Biochemist: The target is the Phage tail fibre protein N-terminal domain-containing protein from Bacillota, possibly one domain of it, and the binder is a 90-residue minibinder.
Target: MSYQVTTLQARKDMAKARIGQIALPRITHIAFGTGGHAPGDVLTPVKPSETATALEQEVARYPIASATLINDTTVQYKVVIPKGTLNGVVLTEQALIDQNGKVVAIKTFGAKKKEPEDEFTFTWDEDF
Starting binder: SREAEIRRRLNEEMAELAADPEDRRILEFYEAIEAGEPLDEVMARRQALSARQRRRFFAILRKYGFSILEIGPGPDGRDRMRVRPADEDQ

Predicted complex (target, then binder):
């Protein structure tokens, strides 16, 4: 089970970009955290607020390793969490971060514990 | 294709794990991944493995170049785990 929202600040930037006030900011990182769940229950994600500007408990950010149009209206982003990082951490939330450091979207999900033998690749499909 | 042949060999070695009860648990985890079971169920199976069993799982994957666990939406939009080859710049 998971929840995902596009943030209000991202929607404001999309509106400004549509009328030419700014270029649409690029996504540059995926952030990971240990919040976004029911108190004391890492298996129960909570829907993020659309007004959020940060993960509840961010622990790391990783640069986008690739960004690909997988169809005419969907971008798939990839990041790698290497073997040597986040070991023992129970991941429960992630965010798309743009080039201005703004949180564009937040996803919360049930616990995913990182172990030393894991090299995780996370993908995120952004639908337009 | 070359990847399809290598994946066939990986599947054959994984299937050999069925002969031993402890190794069979590793096979069941791999089969759950390949069947596209919901991510929460796959993660629960992974949590049930010992560290030794997880190391054996990855030792087999590495033998065939499939050392990456990829987590993200599957074809139906729901999160799945998939085993992937190591990227060439990894």
């Amino acid at each position: 089970m998971s929840y995902q929202v596009t943030t209000l600040q991202a929607r404001k930037d999309m509106a400004k970009a549509r009328i030419g006030q700014i270029a649409l900011p690029r996504i540059t990182h995926i952030a990971f955290g240990t919040g976004g769940h029911a108190p004391g229950d890492v298996l129960t994600p909570v829907k993020p607020s659309e007004t959020a500007t940060a993960l509840e408990q961010e622990v790391a950010r990783y640069p986008i390793a690739s960004a690909t149009l997988i169809n005419d209206t969907t971008v798939q982003y990839k990041v790698v969490i290497p073997k040597g990082t986040l070991n023992g951490v129970v991941l429960t939330e992630q965010a798309l971060i743009d080039q201005n450091g703004k949180v564009v979207a937040i996803k919360t999900f049930g616990a995913k514990k990182k172990e030393p033998e894991d090299e995780f690749t996370f993908t995120w499909d952004e639908d337009f | 294709s070359r990847e399809a042949e290598i994946r066939r060999r990986l599947n054959e070695e994984m299937a050999e794990l069925a002969a031993d009860p402890e190794d069979r648990r590793i096979l069941e985890f791999y089969e759950a991944i390949e069947a596209g079971e919901p991510l929460d169920e796959v993660m629960a199976r992974r949590q049930a493995l010992s560290a030794r069993q997880r190391r054996r799982f990855f030792a087999i994957l590495r033998k065939y170049g499939f050392s990456i666990l990829e987590i993200g939406p599957g074809p139906d939009g729901r999160d799945r785990m998939r085993v992937r080859p190591a990227d060439e710049d990894q």
How does this design sit?

Structural biologist: It uses two helices and a strand. On helix 3, Leu39 and Met43 pack on target Lys112, the Asp40 side chain hydrogen-bonds to the backbone of target Met1, and Arg46 pairs with target Asp118. On helix 4, Arg54 pairs with target Glu117, and Phe58 packs on that same residue. The binder strand 69–71 forms backbone hydrogen bonds with target residues 119–123, while Ile71 packs on target Phe120 and Phe122. The structures are models, and the binding outcomes are computed estimates too; nothing here has been measured.

Biochemist: This design is the first template. What happens with p.Phe58Tyr, p.Leu69Asn and p.Gln90Glu together?

Structural biologist: The triple mutant is predicted to bind much worse, so the template stays. Tyr58 gains a hydrogen bond to target Asp118, but Asn69 no longer packs on target Phe120 and keeps only one of two backbone hydrogen bonds. Residue 90 touches nothing in either version. Polar Asn probably suits the Phe120 surface poorly, though the substitutions aren't separated.

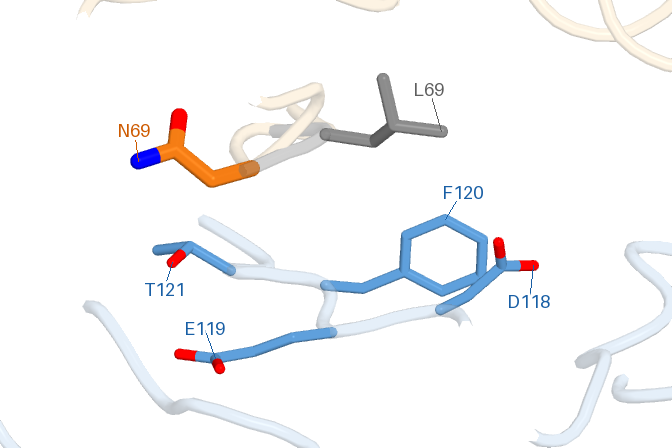
p.Leu69Asn with target Asp118, Glu119, Phe120 and Thr121; the old side chain is gray, the new one orange and the target blue. Throughout, dashed lines are the polar contacts of just the one model drawn; the description keeps to bonds found in a majority of the models.

Biochemist: And p.Ser67Ala, in the loop before the strand?

Structural biologist: That mutant is predicted to bind about as well, and the template is kept. Ser67 only grazes target Glu119, and Ala67 makes no steady contact. There was probably little interaction to lose.

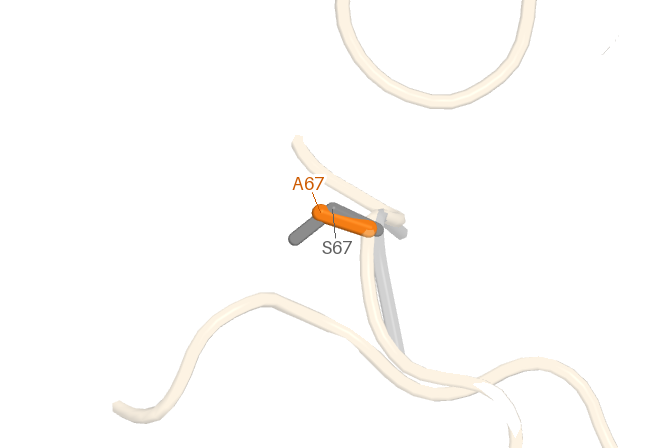
p.Ser67Ala, with no target residue close enough to be drawn.

Biochemist: Consider p.Ile71Asp, p.Gly72Leu and p.Arg82Asp in one mutant.

Structural biologist: It is expected to be a far weaker binder, and the template stands. Ile71 packs on target Lys112, Phe120 and Phe122; the mutant has no reliably modelled position, so its new contacts can't be read. A charged Asp in place of greasy Ile71 is a plausible problem, but Leu72 and Asp82 may contribute.

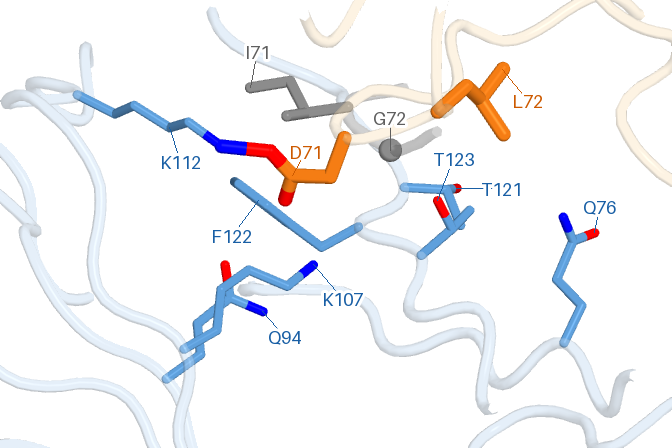
p.Ile71Asp and p.Gly72Leu with target Gln76, Gln94, Lys107, Lys112, Thr121, Phe122 and Thr123.

Biochemist: What does p.Arg54Tyr do on helix 4?

Structural biologist: Predicted binding is essentially unchanged, so Arg54 remains in the template. The salt bridge with target Glu117 goes, as does Arg46's packing on target Glu115. In return, Tyr54 packs on target Glu115 and Asp118 and hydrogen-bonds to Asp118. The new polar contact may offset the lost charge pair.

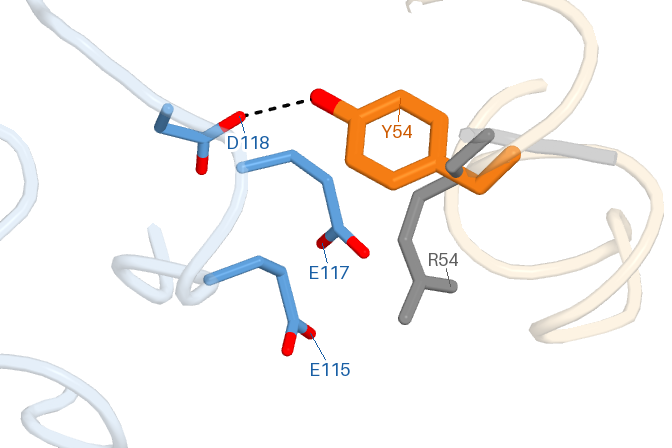
p.Arg54Tyr with target Glu115, Glu117 and Asp118.

Biochemist: p.Glu70Arg reverses a charge on the strand. How does it fare?

Structural biologist: It is predicted to bind about equally well, without replacing the template. Glu70 pairs with target Lys78; Arg70 puts a like charge near that lysine but still packs on target Thr123. Binder Arg55 also gains packing on target Glu117. Perhaps these contacts compensate for the lost attraction.

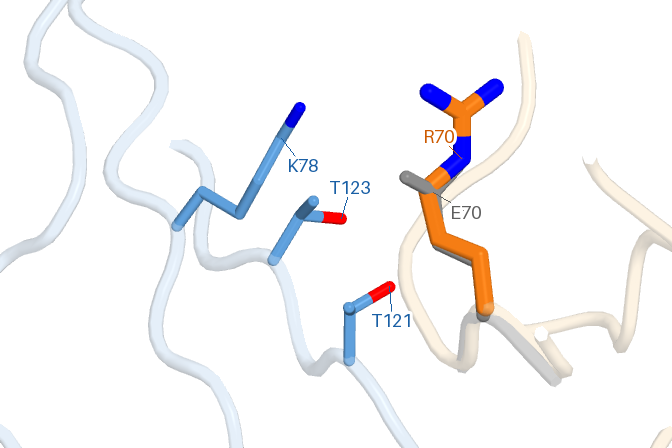
p.Glu70Arg with target Lys78, Thr121 and Thr123.

Biochemist: Next, p.Asp79Trp on strand 2.

Structural biologist: This substitution is predicted to impair binding, and Asp79 is retained. Asp79 merely brushes target Lys107, whereas Trp79 packs on target Phe109, Lys112 and Phe122. Yet Ile71 loses its packing on Lys112. The large ring may disturb its neighbor, making the added contact a poor trade.

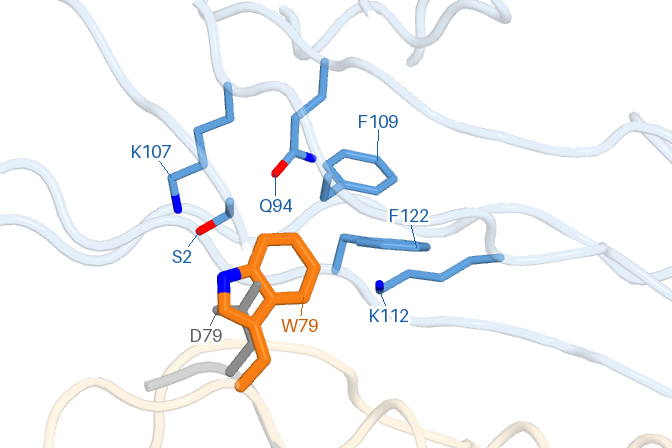
p.Asp79Trp with target Ser2, Gln94, Lys107, Phe109, Lys112 and Phe122.

Biochemist: What about p.Phe58Leu?

Structural biologist: The mutant is predicted to bind better and becomes the new template. Leu58 still packs on target Glu117, now joined by Arg55. On the strand, Ile68 loses packing on target Glu119 and Leu69 loses a backbone hydrogen bond to it. The smaller side chain may fit better, but the contacts alone don't settle why.

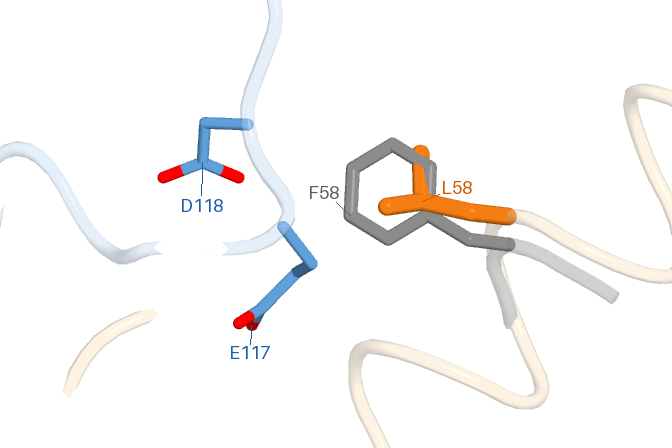
p.Phe58Leu with target Glu117 and Asp118.

Biochemist: Onto the Leu58 template, put p.Leu39Phe, p.Asp40Met and p.Leu69Ile.

Structural biologist: Together they are predicted to bind worse, so none is carried forward. Phe39 still packs on target Lys112, and Ile69 keeps its contacts with target Phe120 and Thr121. Met40, however, lacks Asp40's hydrogen bond to the Met1 backbone, and Met43 loses its packing on Lys112. Asp79 gains a salt bridge with Lys112. Losing the polar contact at 40 may matter, but the blame can't be assigned.

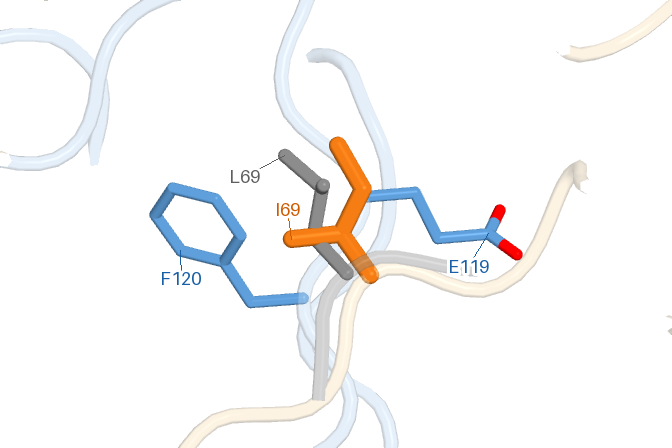
p.Leu69Ile with target Glu119 and Phe120.

Biochemist: Position 70 again, now p.Glu70Asn.

Structural biologist: It is expected to be a much weaker binder, and Glu70 stays. The template's Glu70 pairs with target Lys78 and packs on target Thr121 and Thr123; the mutant's placement is too uncertain to compare. Asn is shorter than both Glu and the tolerated Arg, so reach may matter more here than the sign of the charge.

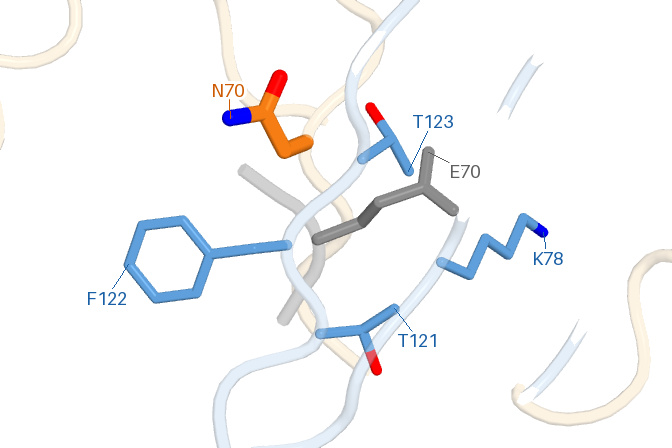
p.Glu70Asn, laid onto the earlier design's pose, with target Lys78, Thr121, Phe122 and Thr123.

Biochemist: How does p.Leu69Phe compare, on its own?

Structural biologist: It is predicted to bind worse, leaving the template as it was. Phe69 still packs on target Phe120 and even has backbone hydrogen bonds to both target Glu119 and Thr121. Arg55 loses its packing on target Glu117. The bulkier ring may fit less well, although the local contacts don't show an obvious fault.

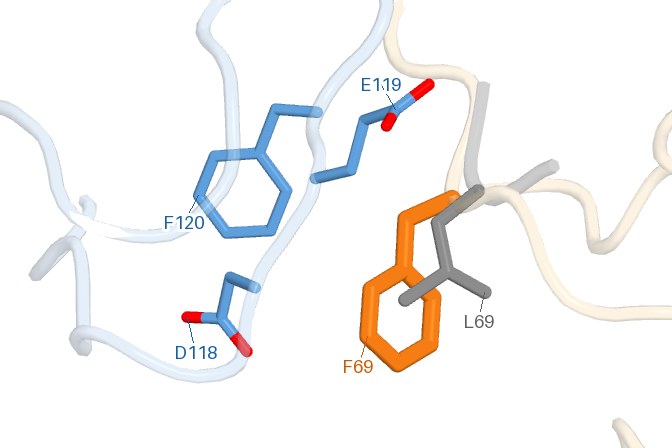
p.Leu69Phe with target Asp118, Glu119 and Phe120.

Biochemist: And p.Gln47Ser on helix 3?

Structural biologist: No real change in binding is predicted, and Gln47 is kept. It makes only marginal contact with target Lys113 and Glu115, and the shorter Ser47 makes none that lasts. The original side chain probably contributes little.

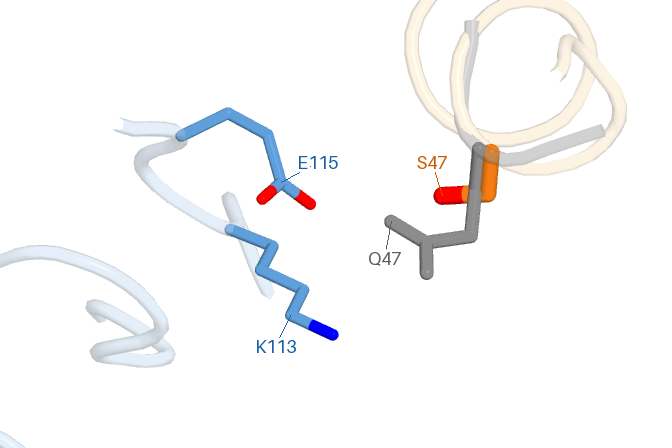
p.Gln47Ser with target Lys113 and Glu115.

Biochemist: Take p.Asp40Gly, p.Arg46Tyr and p.Ile68Gly as a set.

Structural biologist: The set is predicted to impair binding, so the template is unchanged. Gly40 has no side chain to reach the Met1 backbone. Tyr46 packs on and hydrogen-bonds to target Asp118, but Arg46's salt bridge there is gone. Gly68 drops a light touch on target Thr121, while Arg82 gains a hydrogen bond to target Thr123. Lost polar and charged contacts are a likely cause, without showing which substitution dominates.

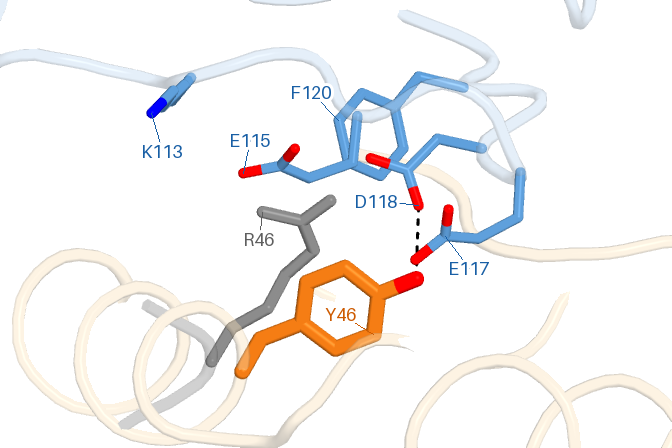
p.Arg46Tyr with target Lys113, Glu115, Glu117, Asp118 and Phe120.

Biochemist: What does p.Pro73Lys do at the end of the strand?

Structural biologist: The mutant is predicted to bind about as well as the template, which keeps Pro73. Lys73 retains the packing on target Asp125 and adds a salt bridge with target Asp127. Opposite charges suit each other, but this extra pair apparently brings little net gain.

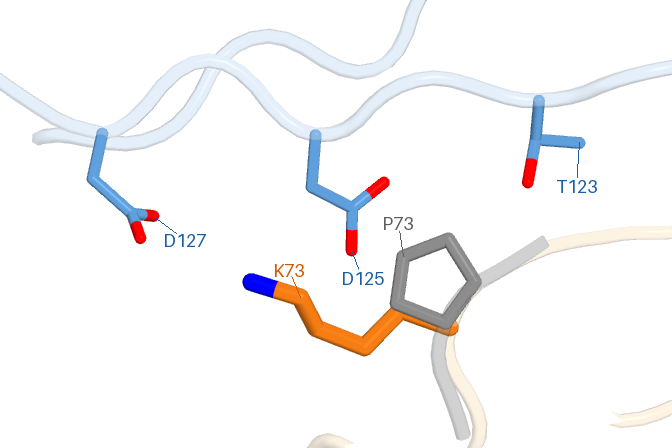
p.Pro73Lys with target Thr123, Asp125 and Asp127.

Biochemist: Now p.Leu39Met, p.Asp40Glu and p.Arg46Lys together.

Structural biologist: This triple mutant is expected to be a stronger binder, and all three substitutions enter the template. Met39 still packs on target Lys112, Glu40 still hydrogen-bonds to the Met1 backbone, and Lys46 keeps the salt bridge with target Asp118, though not Arg46's hydrogen bond to the Lys113 backbone. Met43 gains packing on Lys113, and Asp79 pairs with Lys112. Conserving the chemistry while adjusting side-chain shape may help; the individual shares are unknown.

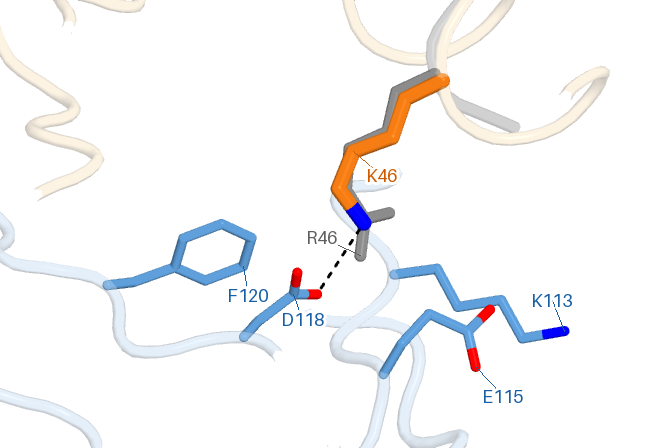
p.Arg46Lys with target Lys113, Glu115, Asp118 and Phe120.

Biochemist: With Met39, Glu40 and Lys46 in place, consider p.Glu31Lys, p.Gln53Glu and p.Asp79Thr.

Structural biologist: Much worse binding is predicted, and the template holds. Residues 31 and 53 have no steady target contact, whereas Asp79 pairs with target Lys112. Uncharged Thr79 cannot form that salt bridge, a plausible part of the loss. The mutant's pose is unreliable, and the other two changes can't be excluded.

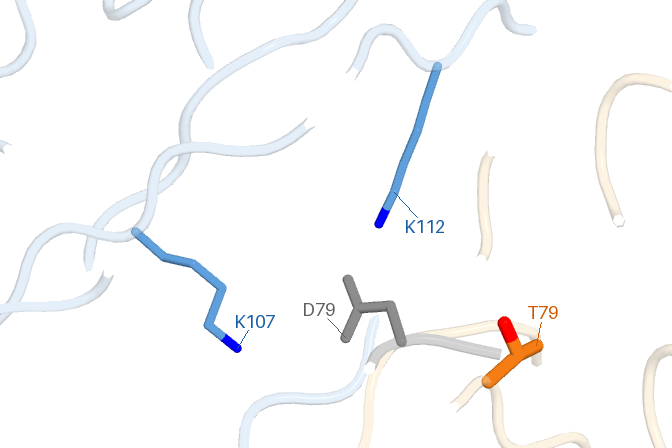
p.Asp79Thr with target Lys107 and Lys112.

Biochemist: What of p.Arg54Val, p.Gly72His and p.Pro73His?

Structural biologist: The combination is predicted to bind far worse, so it is not adopted. Arg54 pairs with target Glu115 and Glu117, Gly72 lightly touches target Thr123, and Pro73 packs on target Asp125. No trustworthy arrangement emerges for the mutant. Val54 can neither pair with acids nor hydrogen-bond through its side chain as Tyr54 did, which may contribute, but the two histidines cloud the picture.

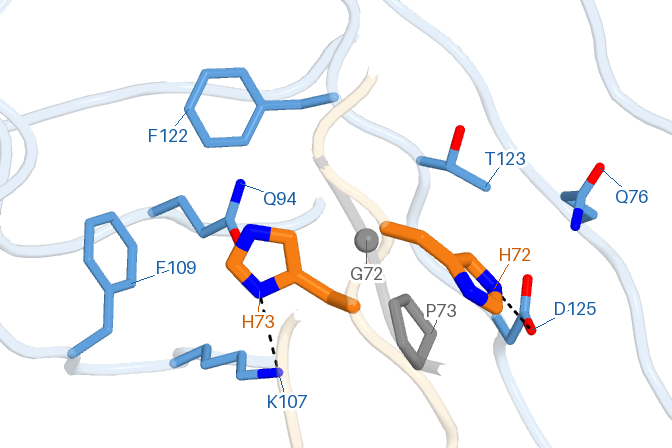
p.Pro73His and p.Gly72His with target Gln76, Gln94, Lys107, Phe109, Phe122, Thr123 and Asp125.

Biochemist: And p.Lys46Met alone?

Structural biologist: It is predicted to bind worse, and Lys46 remains. Met46 exchanges the salt bridge with target Asp118 for packing on target Phe120. Arg54 then pairs with Asp118 instead of target Glu115 and Glu117. Losing a positive charge beside these acids probably costs more than the new greasy contact returns.

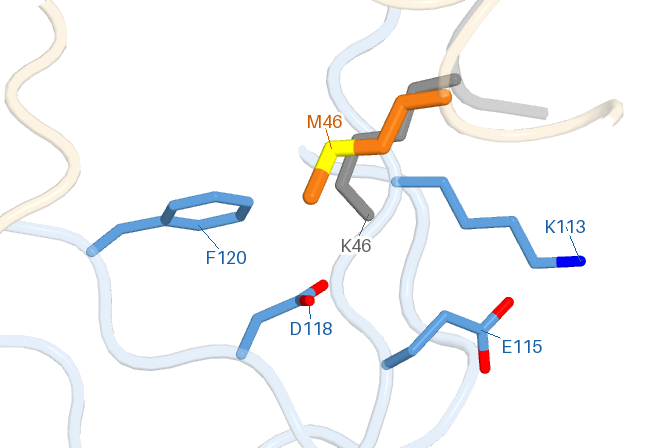
p.Lys46Met with target Lys113, Glu115, Asp118 and Phe120.

Biochemist: Then p.Glu31Asp, p.Met39Leu and p.Glu40Gly.

Structural biologist: A much weaker binder is expected, and the template is retained. Asp31 is as remote from the target as Glu31, and Leu39 still packs on target Lys112. Gly40 loses the hydrogen bond to the Met1 backbone, and Met43 loses its packing on target Lys113. The missing side chain at 40 is a reasonable suspect, though not an isolated one.

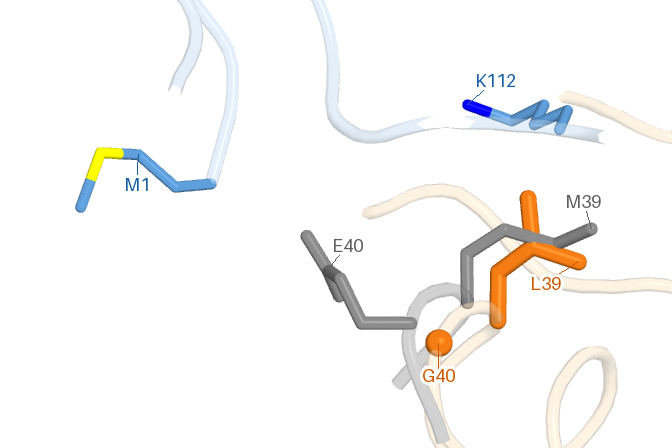
p.Met39Leu and p.Glu40Gly with target Met1 and Lys112.

Biochemist: Finally, p.Glu40Tyr, p.Lys46Glu and p.Ile68Tyr.

Structural biologist: This mutant is predicted to bind far worse and does not replace the template. Its modelled position is not dependable. Glu46 would bring a negative charge to the place where Lys46 pairs with target Asp118, so repulsion is a likely contributor. Tyr40 and Tyr68 could also matter.

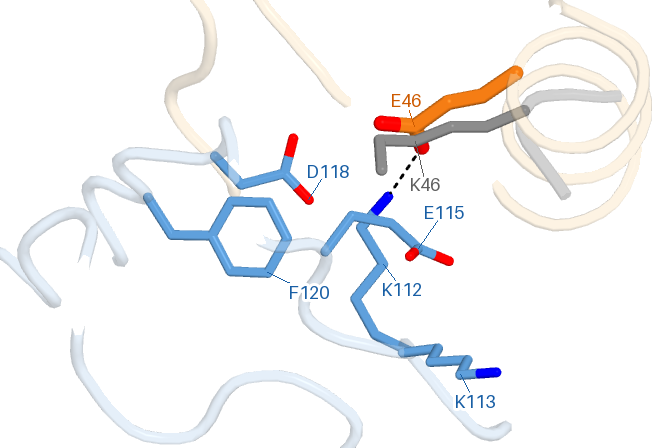
p.Lys46Glu with target Lys112, Lys113, Glu115, Asp118 and Phe120.

Biochemist: Which design is best overall, then?

Structural biologist: The template carrying p.Leu39Met, p.Asp40Glu, p.Arg46Lys and p.Phe58Leu, which is predicted to bind much better than the starting design.
Final binder: SREAEIRRRLNEEMAELAADPEDRRILEFYEAIEAGEPMEEVMARKQALSARQRRRFLAILRKYGFSILEIGPGPDGRDRMRVRPADEDQ

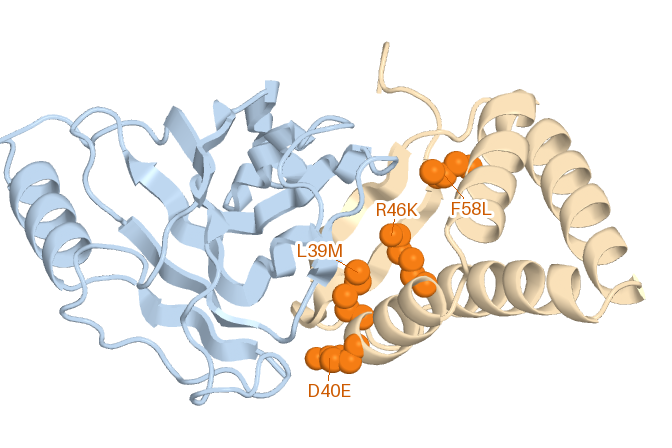
The whole final complex, with the target pale blue, the binder pale orange and the side chains that differ from the start shown as orange spheres.

Biochemist: What does this target want from a binder?

Structural biologist: The predictions favor matching its charges around a greasy strand. Position 46 wants a positive side chain facing target Asp118: Lys46 beats Met46 directly. Position 40 seems to want an acid that reaches the Met1 backbone; Gly, Met and Tyr there all appear in weaker mutants, but always in company. Asp79 suits target Lys112, and Trp79 alone is worse.

At 58, Leu is favored over Phe. At 69, Leu is favored over Phe beside target Phe120, while Ile71 looks well suited to target Phe120 and Phe122, though its replacement was never tested alone. Position 70 accepts Glu or Arg but not Asn. Position 54 accepts Arg or Tyr; Val is doubtful. Position 39 packs on Lys112 as Leu, Met or Phe, so that contact alone doesn't rank them.

Positions 47 and 67 tolerate the small substitutions seen here, and 73 tolerates Lys. The main things to avoid are acids facing target Asp118, lost charge partners, and bulk that gains contacts at a neighbor's expense.